Recognizing an exposed tryptophan on an isochorismatase-like protein

A tryptophan stands exposed on this target, broad and greasy, with a glutamate and a glycine on the same stretch of helix and an aspartate on a nearby loop. The target is an isochorismatase-like domain-containing protein, and the sequence shown may be one domain of it. The binder is an 80-residue helical minibinder. Every structure described here is a computed model, and every verdict on binding rests on a predicted score for the interface, not on a measurement.

Target sequence: MRQILLVVDVQGCFSPPPWLIEGINALSTRMPCAALIELHDESQTPFSSQLGWCPPRTDRCLVNAKQIFIKHGYAPSPAALDYLKQSQADRILVCGIQTDTCVLAAGFALFDAGLHPTLITDLTVGSSLDRSGELGIKLWKHHFGRTIHSRDVLAELI

Starting binder sequence: NKEKERKEKVEELEKKMEKLEKEFEKKYGEGDGEESEEKREIFELFARVFNFQVRRFKESGDREDYESVIIFLEFAAAFL

Here is the predicted structure of the unmutated complex.
């Protein structure tokens, strides 16, 4: 089985908990891994005019990923989707923040692209609406049906 | 109370992992072959996964997170 780990928005400005970074890095050294990093570009996605807030224009990726793709909105960039389509991966494992926002948006984009998005349920953190991620996990199961626990990912690798 | 129970559960989980680490070191710690190196790399990965899952439980206090650490410890023990 060919699979890629897609890490959503695990970057400095979102203050990911250390356990999330540690857990993602335990897997990212064992399989192909791409990271999405959200940076502000008002001309691409007008966060400021719509919300009165925007992400920073620069930031750091906090996980070990060989491929890094910049996005300016909720969904993965076209370049990231093209990379994932060309990889011929049998599924895309998704982790990161936030379960009910950018993670969910990635799920829709990957599903529409036929990439079989699979959420790693213990490697995600929800928005202030539900930090546990349970809300986002419910939505993910409802729309895409595919979830996995990190221990089961690990069992497949060894 | 719940905080004291959580701390006691964390101590229990950490002791279980220490026991597994000692058993692993006894079985594979002196080997110099490729198989022993591979086993050490895999067990180091187990330690990393254990650490993140325990820290996640420390933060949430949720029964599901505690049970996930227990299931992982059982998986790790079976690997030995």
């Amino acid at each position: 089985m060919r699979q890629i780990l897609l890490v959503v928005d695990v970057q400095g400005c979102f203050s990911p908990p250390p356990w999330l970074i540690e857990g993602i890095n335990a897997l990212s050294t064992r399989m192909p891994c791409a990271a999405l990093i959200e940076l502000h570009d008002e001309s691409q996605t007008p966060f400021s005019s719509q919300l009165g807030w925007c992400p920073p224009r620069t930031d750091r990726c906090l996980v070990n990923a060989k491929q890094i793709f910049i996005k300016h909105g909720y969904a993965p960039s076209p370049a990231a989707l093209d990379y994932l389509k060309q990889s011929q991966a049998d599924r895309i494992l998704v982790c990161g923040i936030q379960t009910d926002t950018c993670v969910l948006a990635a799920g829709f984009a990957l599903f529409d692209a036929g990439l079989h998005p699979t959420l790693i349920t213990d490697l995600t953190v929800g928005s202030s609406l539900d930090r546990s991620g349970e809300l986002g996990i419910k939505l993910w199961k409802h729309h895409f049906g595919r979830t996995i626990h990190s221990r089961d990912v690990l069992a497949e690798l060894i | 109370n719940k905080e004291k129970e959580r701390k006691e559960k964390v101590e229990e989980l950490e002791k279980k992992m220490e026991k597994l680490e000692k058993e692993f070191e006894k079985k594979y710690g002196e080997g110099d072959g490729e198989e022993s190196e591979e086993k050490r790399e895999i067990f180091e990965l187990f330690a990393r996964v254990f650490n993140f899952q325990v820290r996640r439980f420390k933060e949430s206090g949720d029964r599901e997170d505690y049970e996930s650490v227990i299931i992982f410890l059982e998986f790790a023990a079976a690997f030995l």

The tryptophan is target Trp19. Around it lie Pro17, Glu22, Gly23, Asp122, Leu123 and Val125. Farther along, target Ala26, Arg30, Leu154 and Ile158 form a second, mostly greasy patch with one positive charge, and His149, Ser150 and Arg151 border both areas. The binder met this surface with its second and third helices. Each mutant below was compared with the parent sequence, meaning the best design up to that point.

The first mutant carried a single replacement, Glu59 to Trp, on the binder's second helix. Glu59 had made a hydrogen bond to target Trp19. Predicted binding was improved, and the mutant became the parent sequence. Trp59 packed against target Trp19 and Val125, while binder Phe52 lost its packing on Asp122 and Ser150. A large aromatic side chain probably suits this greasy spot better than a charged one.

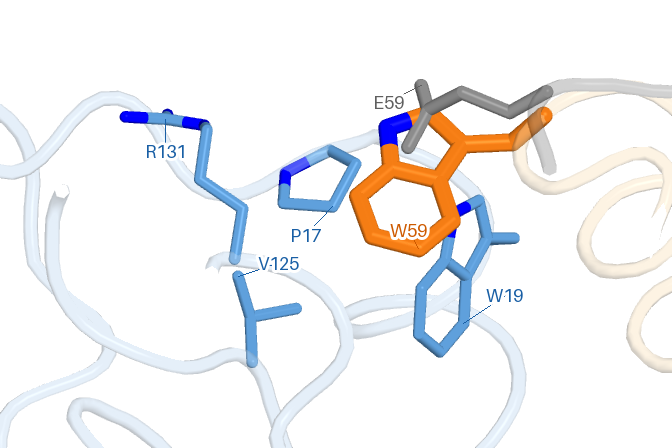
Glu59 to Trp, with the old side chain in gray, the new one in orange, and target Pro17, Trp19, Val125 and Arg131 in blue. The close-ups each come from a single predicted structure, whose polar contacts are dashed; the text follows the consensus of the predictions, so the two can differ.

The next mutant combined Ile42 to Phe, Gln53 to Glu and Phe79 to Ile. In the parent sequence, Ile42 (second helix) and Phe79 (third helix) both packed on target Ile158, and Gln53 (second helix) hydrogen-bonded to Ser150. Predicted binding was strongly reduced, so the parent sequence stood. The model gave no trustworthy placement from which to read new contacts. One likely contributor is Glu53, which would bring a negative charge near target Asp122.

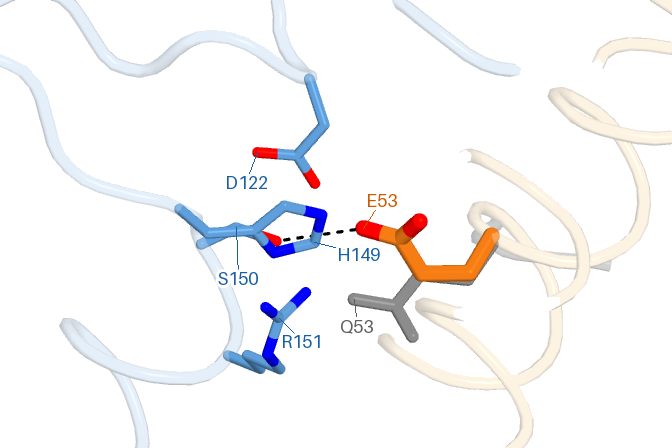
Gln53 to Glu, with target Asp122, His149, Ser150 and Arg151.

Three positions on the second helix changed together in the mutant that followed: Phe52 to Ile, Gln53 to Asn and Trp59 to Gly. Phe52 had packed on target Glu22, Gly23 and Leu123, Gln53 had bonded to Ser150, and Trp59 had covered Trp19 and Val125. The result was a large reduction in predicted binding, and the parent sequence was kept. The new contacts could not be read with confidence. Glycine has no side chain to cover Trp19, which may account for part of the loss.

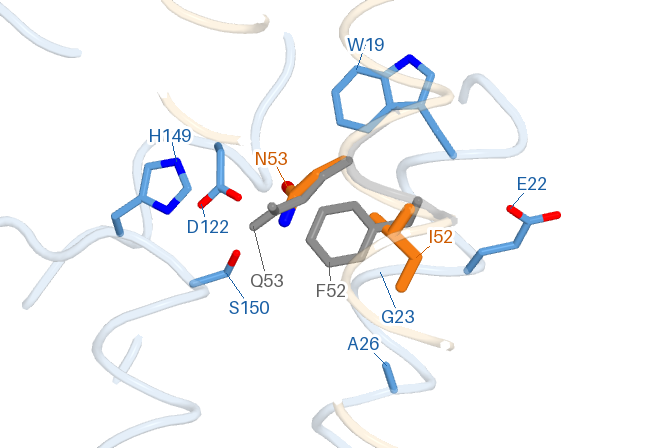
Phe52 to Ile and Gln53 to Asn, laid onto the earlier design's pose, with target Trp19, Glu22, Gly23, Ala26, Asp122, His149 and Ser150.

Another mutant paired Arg56 to Leu with Trp59 to Ile. Arg56, one helical turn before Trp59, had packed on target Trp19 and Asp122; Trp59 had packed on Trp19 and Val125. Predicted binding was again much reduced, and the parent sequence did not change. No dependable interface emerged. Leucine cannot offer a positive charge to Asp122, a plausible reason, though the two replacements were not separated.

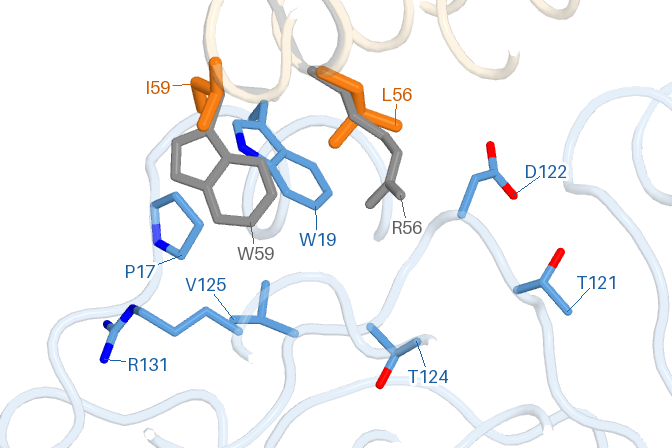
Arg56 to Leu and Trp59 to Ile, laid onto the earlier design's pose, with target Pro17, Trp19, Thr121, Asp122, Thr124, Val125 and Arg131.

Val49 to Ile, Phe75 to Met and Phe79 to Tyr came next. Val49, on the second helix, had packed on target Leu154; on the third helix, Phe75 had touched Ala155 and Ile158, and Phe79 had touched Ile158. Predicted binding was improved, and this mutant became the parent sequence. Ile49 and Tyr79 kept their predecessors' contacts, while Met75 packed on Arg151 and Ala155. Elsewhere, Phe52 regained Ser150, Gln53 bonded to Asp122, and Phe72 reached Arg151. All three new side chains can still pack against greasy neighbors, but the gain cannot be assigned to any one of them.

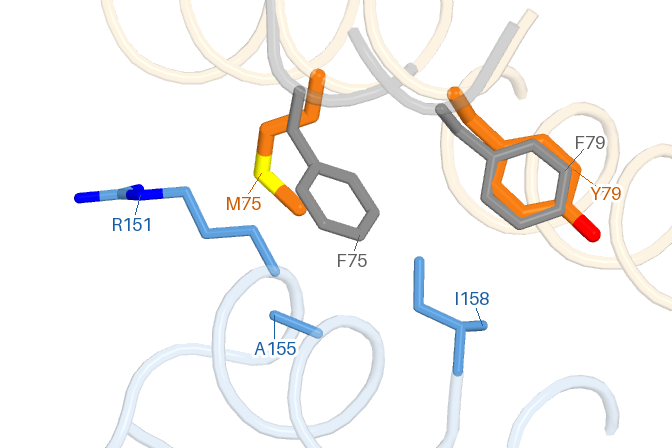
Phe75 to Met and Phe79 to Tyr, with target Arg151, Ala155 and Ile158.

The following mutant held Phe46 to Ala, Arg48 to Lys and Phe52 to Gln, all on the second helix. Phe46 had packed on target Leu154 and Ile158, Arg48 on Ala26, and Phe52 on Trp19, Glu22, Gly23, Asp122, Leu123 and Ser150. Predicted binding was strongly reduced, leaving the parent sequence in place. The new side chains had no reliable positions. Losing two large aromatic groups from greasy surroundings is a reasonable suspect.

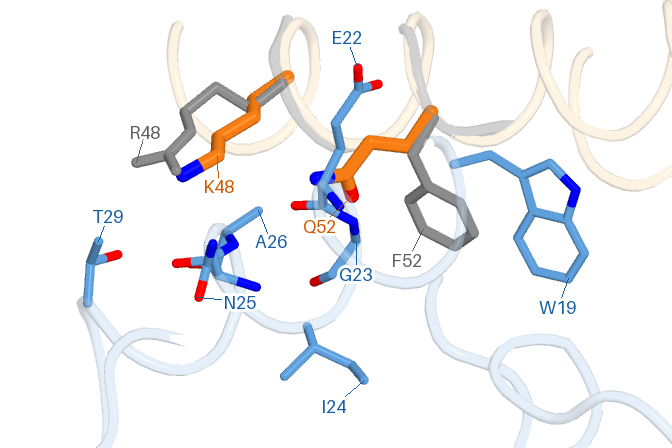
Arg48 to Lys and Phe52 to Gln, laid onto the earlier design's pose, with target Trp19, Glu22, Gly23, Ile24, Asn25, Ala26 and Thr29.

Leu45 to Asp and Trp59 to Met were then tried together. Leu45 had sat against target Ala26, Arg30 and Leu154, and Trp59 by now packed on Pro17, Trp19, Val125 and Arg131. A severe drop in predicted binding followed, and the parent sequence was retained. The interface could not be modelled with confidence. Asp45 would place a charge beside Ala26 and Leu154, an apparently poor match even with Arg30 nearby.

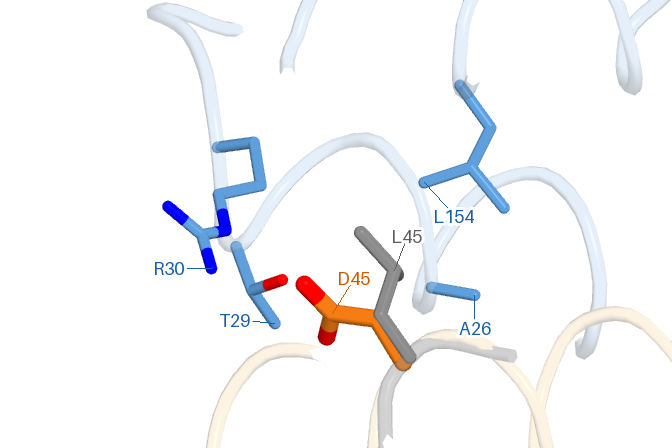
Leu45 to Asp, laid onto the earlier design's pose, with target Ala26, Thr29, Arg30 and Leu154.

In the next mutant the replacements were Gln53 to Asp, Ser68 to Asn and Ile71 to Asp. Gln53 had hydrogen-bonded to target Asp122 and Ser150; on the third helix, Ser68 had bonded to His149 and Arg151, and Ile71 had packed on Arg151. Predicted binding was greatly reduced, and the parent sequence carried on. No secure contacts could be assigned. Asp53 would face target Asp122 with a like charge, which may have contributed.

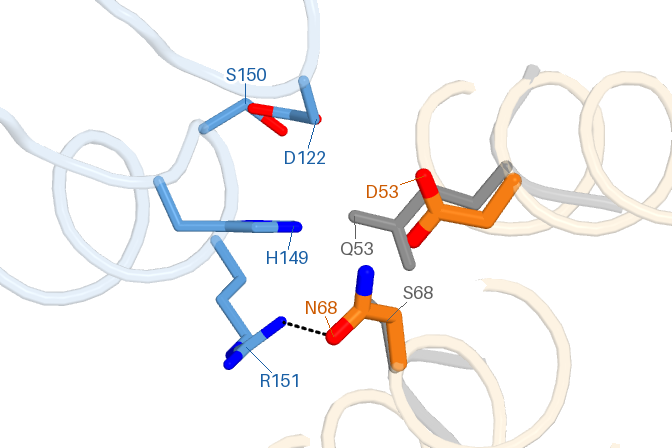
Gln53 to Asp and Ser68 to Asn, with target Asp122, His149, Ser150 and Arg151.

Ile49 to Ser, Trp59 to Ile and Tyr79 to Phe formed another combination. Ile49 had packed on target Leu154, Trp59 on Pro17, Trp19, Val125 and Arg131, and Tyr79 on Ile158. Predicted binding was far lower, and the parent sequence remained. The model was too uncertain to show what the newcomers touched. Serine is small and polar, so it probably covers Leu154 poorly, but the other two replacements may matter as well.

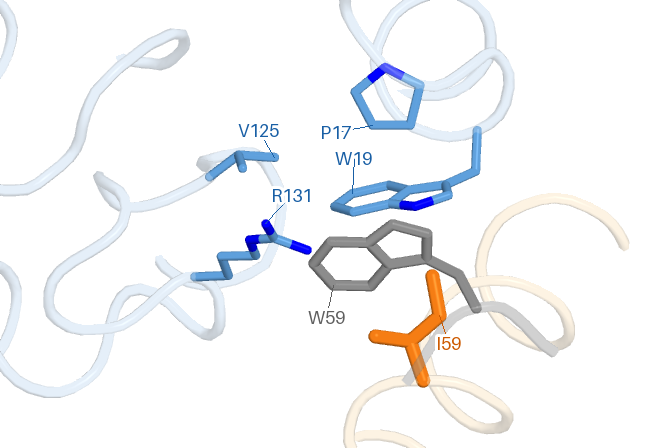
Trp59 to Ile, with target Pro17, Trp19, Val125 and Arg131.

The pair Arg56 to Val and Trp59 to Tyr followed. Arg56 had packed on target Trp19 and Asp122, with its side chain hydrogen-bonded to the backbone of Asp122; Trp59 had the four neighbors just described. Predicted binding was reduced, plainly but less drastically than in the previous mutant, and the parent sequence was kept. The binder settled in a different pose, with Val56 on target Arg131 and Tyr59 without a lasting partner. Valine cannot replace arginine's charge or its hydrogen bond, which may have helped unsettle the original arrangement.

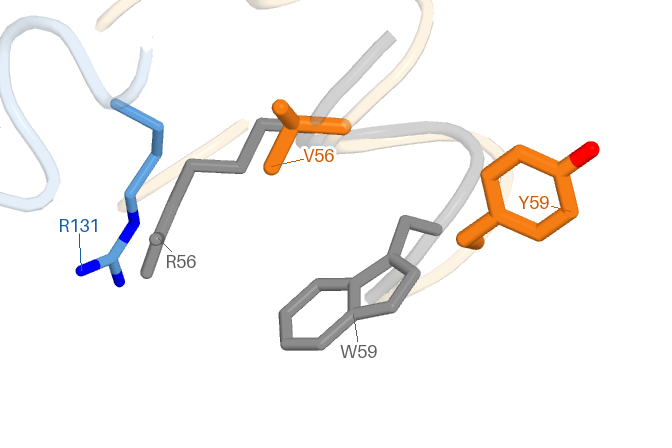
Arg56 to Val and Trp59 to Tyr, with the old binder laid onto the new pose and target Arg131.

A further mutant brought Ile42 to Tyr, Leu45 to Gln and Arg56 to Leu. Ile42 had packed on target Ile158, Leu45 on Ala26, Arg30 and Leu154, and Arg56 on Trp19 and Asp122, with its bond to the Asp122 backbone. Predicted binding fell sharply, and the parent sequence was unchanged. The replacements had no firm placement. Gln45 is polar where leucine had greasy neighbors, one possible cause among three.

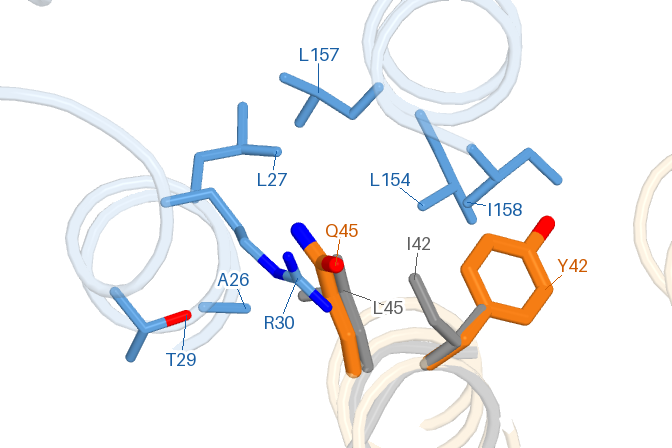
Ile42 to Tyr and Leu45 to Gln, laid onto the earlier design's pose, with target Ala26, Leu27, Thr29, Arg30, Leu154, Leu157 and Ile158.

Glu41 to Arg, Arg55 to Met and Arg56 to Ala were introduced next, all on the second helix. Glu41 had only grazed target Arg30, Arg55 had packed on and formed a salt bridge with Glu22, and Arg56 had held Trp19 and Asp122 as before. Predicted binding was strongly reduced, and the parent sequence persisted. New contacts were unresolved. Arg41 would set like charges near each other at Arg30, a likely but unproven handicap.

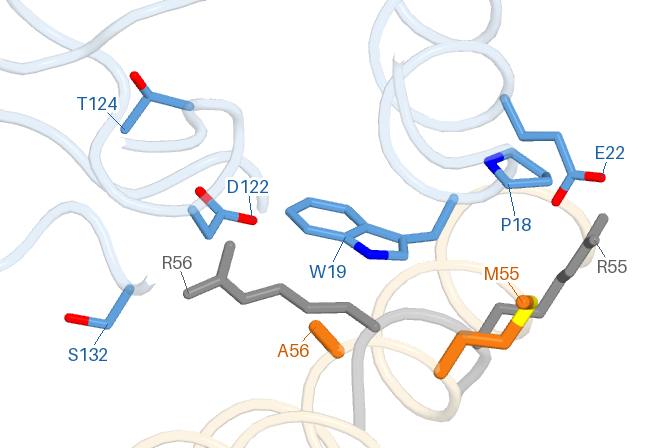
Arg55 to Met and Arg56 to Ala, with target Pro18, Trp19, Glu22, Asp122, Thr124 and Ser132.

The next mutant joined Glu41 to Asp with Ser68 to Gly. Glu41 had grazed target Arg30, and Ser68 had bonded to His149 and Arg151. Predicted binding was improved, and the mutant became the parent sequence. Asp41 formed a salt bridge with Arg30, while Gly68 kept only a slight touch on Arg151. Arg56 gained a side-chain hydrogen bond to the Thr124 backbone, and Met75 lost Ala155. The new pairing of opposite charges may explain the gain, although the effect of Gly68 was not isolated.

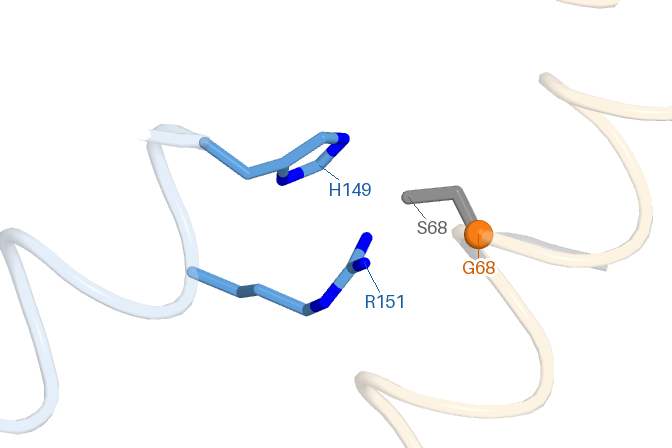
Ser68 to Gly, with target His149 and Arg151.

Arg48 to His, Trp59 to Val and Gly68 to Glu came afterward. Arg48 had packed on target Ala26, Trp59 on Pro17, Trp19, Val125 and Arg131, and Gly68 had brushed Arg151. Predicted binding was heavily reduced, so the parent sequence was retained. The resulting interface was not modelled reliably. Valine is much smaller than tryptophan and not aromatic, so it would probably leave Trp19 less well covered.

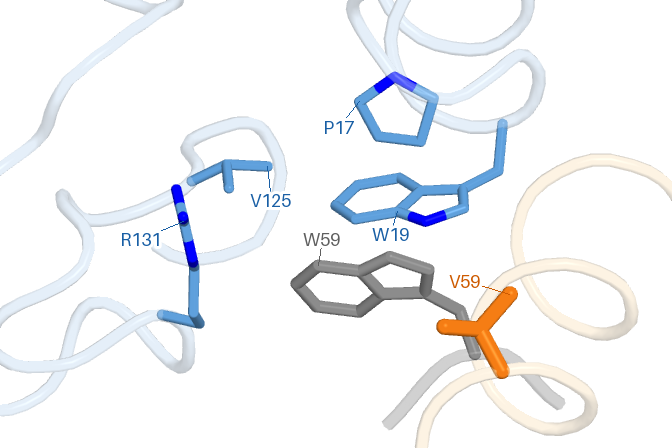
Trp59 to Val, with target Pro17, Trp19, Val125 and Arg131.

Glu38 to Lys, Ile42 to Asp and Phe72 to Leu made up the mutant after that. Glu38, on the second helix, had no lasting partner; Ile42 had packed on target Ile158, and Phe72, on the third helix, on Arg151 and Leu154. Predicted binding was improved, and this became the parent sequence. Asp42 formed a salt bridge with Arg30 and still packed on Ile158, Lys38 grazed Ile158, and Leu72 touched Arg151 and Leu154 only lightly. Ile49 gained Leu154 and Met75 regained Ala155, whereas Asp41 lost its salt bridge with Arg30, Phe52 lost Asp122, and Arg56 lost its bond to Thr124. Asp42's charge match with Arg30 may have helped, but the three replacements were never separated.

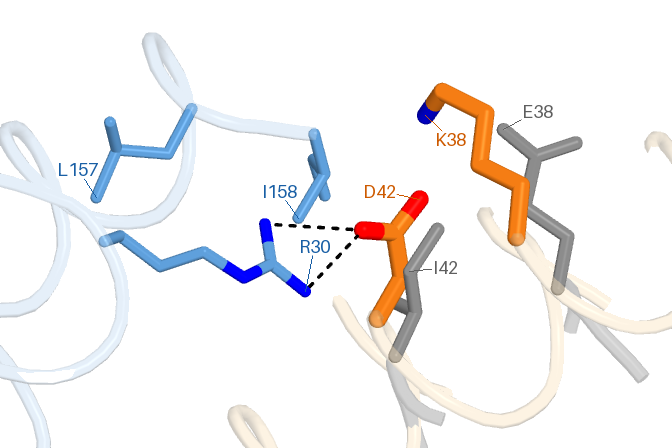
Glu38 to Lys and Ile42 to Asp, with target Arg30, Leu157 and Ile158.

Phe52 to Met was then combined with Ala76 to Ile. Phe52 had packed on target Trp19, Glu22, Gly23, Leu123 and Ser150; Ala76, on the third helix, had no lasting contact. Predicted binding was essentially unchanged, and the parent sequence was not replaced. Met52 held Trp19, Gly23 and Leu123, Ile76 touched nothing steadily, and Gln53 lost its bond to Asp122. Methionine is also large and greasy, which may be why it served about as well here.

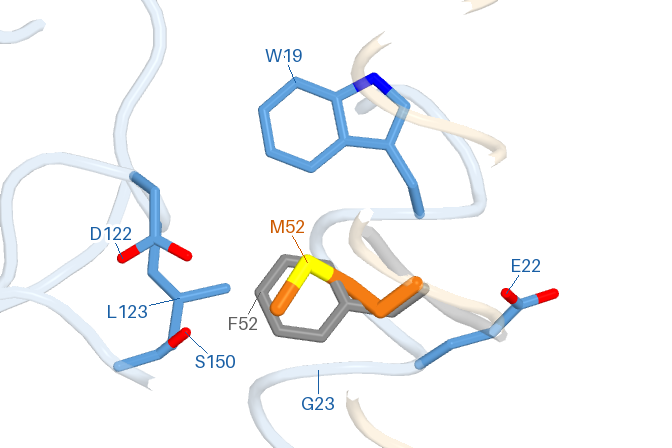
Phe52 to Met, with target Trp19, Glu22, Gly23, Asp122, Leu123 and Ser150.

Leu45 to Tyr, Arg48 to Met and Trp59 to Phe shared the next mutant. Leu45 had packed on target Ala26, Arg30 and Leu154, Arg48 on Ala26, and Trp59 on Trp19 and Val125. Predicted binding was strongly reduced, and the parent sequence stayed. Yet Tyr45 kept its predecessor's neighbors and added Leu27 and Leu157, and Met48 still met Ala26. Phe59 kept Trp19 but lost Val125, and Ile49 lost Leu27. Phenylalanine's smaller ring may cost something, but these contacts do not explain so large a fall.

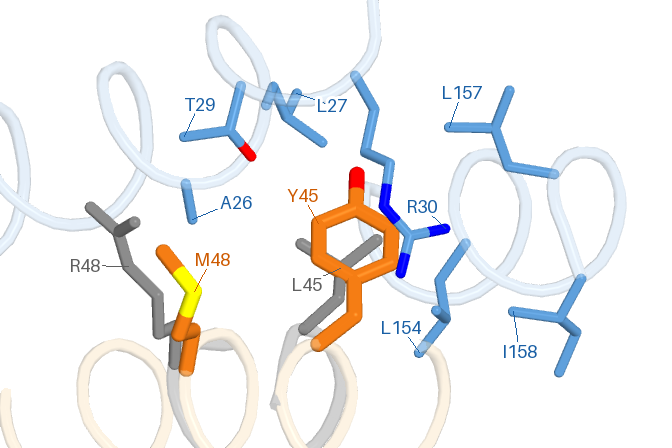
Leu45 to Tyr and Arg48 to Met, with target Ala26, Leu27, Thr29, Arg30, Leu154, Leu157 and Ile158.

Phe52 to Met returned alongside Gln53 to Ala and Arg55 to Gly. Phe52 had its five neighbors, Gln53 had bonded to target Asp122 and Ser150, and Arg55 had packed on and formed a salt bridge with Glu22. Predicted binding was about the same, and the parent sequence was kept. Met52 again held Trp19, Gly23 and Leu123; Ala53 had no steady partner, and Gly55 merely grazed Trp19. Leu45 gained Leu157 and Leu72 gained Arg151. The polar contacts of Gln53 and Arg55 therefore seem dispensable in this setting, unless the gains elsewhere offset their loss.

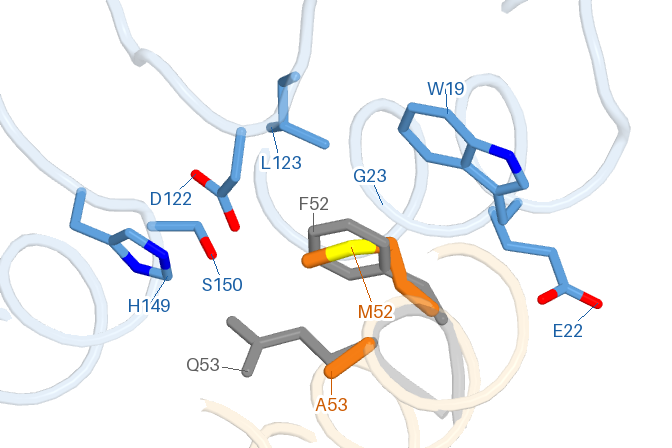
Phe52 to Met and Gln53 to Ala, with target Trp19, Glu22, Gly23, Asp122, Leu123, His149 and Ser150.

Asp62 to Lys was tested alone. Asp62, in the loop between the second and third helices, had lain near target Glu134, a pairing of like charges. Predicted binding was unchanged to any meaningful degree, and the parent sequence was left as it was. Lys62 did form a salt bridge with Glu134, so the better charge match was real in the model but appears to have counted for little.

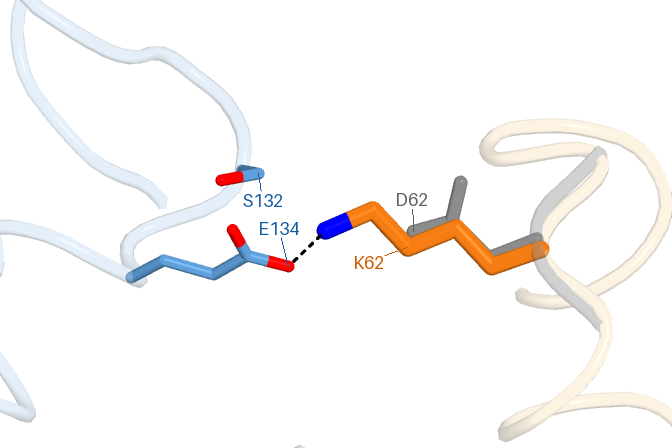
Asp62 to Lys, with target Ser132 and Glu134.

The best design overall was the mutant that introduced Lys38, Asp42 and Leu72, which also carried Asp41, Ile49, Trp59, Gly68, Met75 and Tyr79 from earlier steps. Its predicted binding was far better than that of the starting design. In its model, Asp42 formed a salt bridge with target Arg30, and Asp41 bonded to Arg30 through its own backbone.

Final binder sequence: NKEKERKEKVEELEKKMEKLEKEFEKKYGEGDGEESEKKRDDFELFARIFNFQVRRFKWSGDREDYEGVIILLEMAAAYL

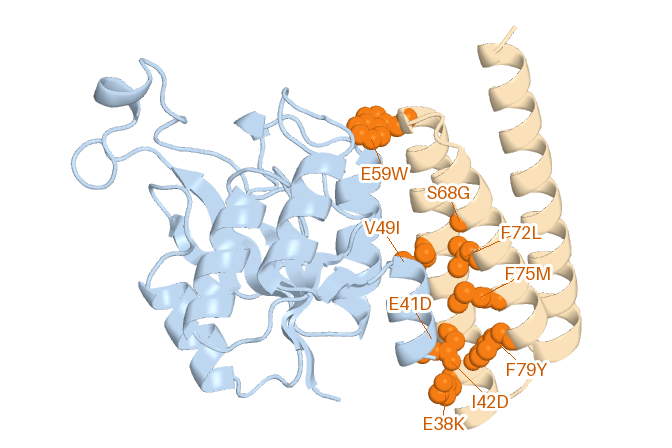
The whole final complex, with the target in pale blue, the binder in pale orange, and side chains that differ from the starting design as orange spheres.

What the predictions favored for this target was, first, a tryptophan at binder position 59 to cover target Trp19. That replacement was the only improvement tested alone. Gly, Ile, Met, Tyr, Val and Phe at this position all appeared in mutants with reduced predicted binding, though always with other replacements. Arg56 beside it also looked worth keeping: Leu, Val and Ala each coincided with losses, again in company. Position 52 wanted a large greasy side chain, with Phe and Met about equally acceptable, while Ile and Gln occurred only in weakened mutants. At position 53, acidic residues near target Asp122 were best avoided, yet Gln itself did not seem essential, since Ala was tolerated in one combination.

On the second patch, Leu45, Phe46 and Ile49 supplied greasy contacts to Leu154 and its neighbors, and polar or much smaller substitutes there accompanied losses. Tyr45 did too, so size and greasiness alone are no guarantee. Acidic residues at 41 and 42 suited target Arg30, whereas Arg41 appeared in a weakened mutant. On the third helix, Met75 and Tyr79 belonged to an improved combination, but their separate value is unknown. Charge pairs at the edge deserved less attention: the salt bridge gained by Lys62 changed little, and the one lost with Arg55 was tolerated in one mutant. The predictions favored covering the tryptophan first, keeping the greasy patch greasy, and placing acidic groups where they can meet Arg30.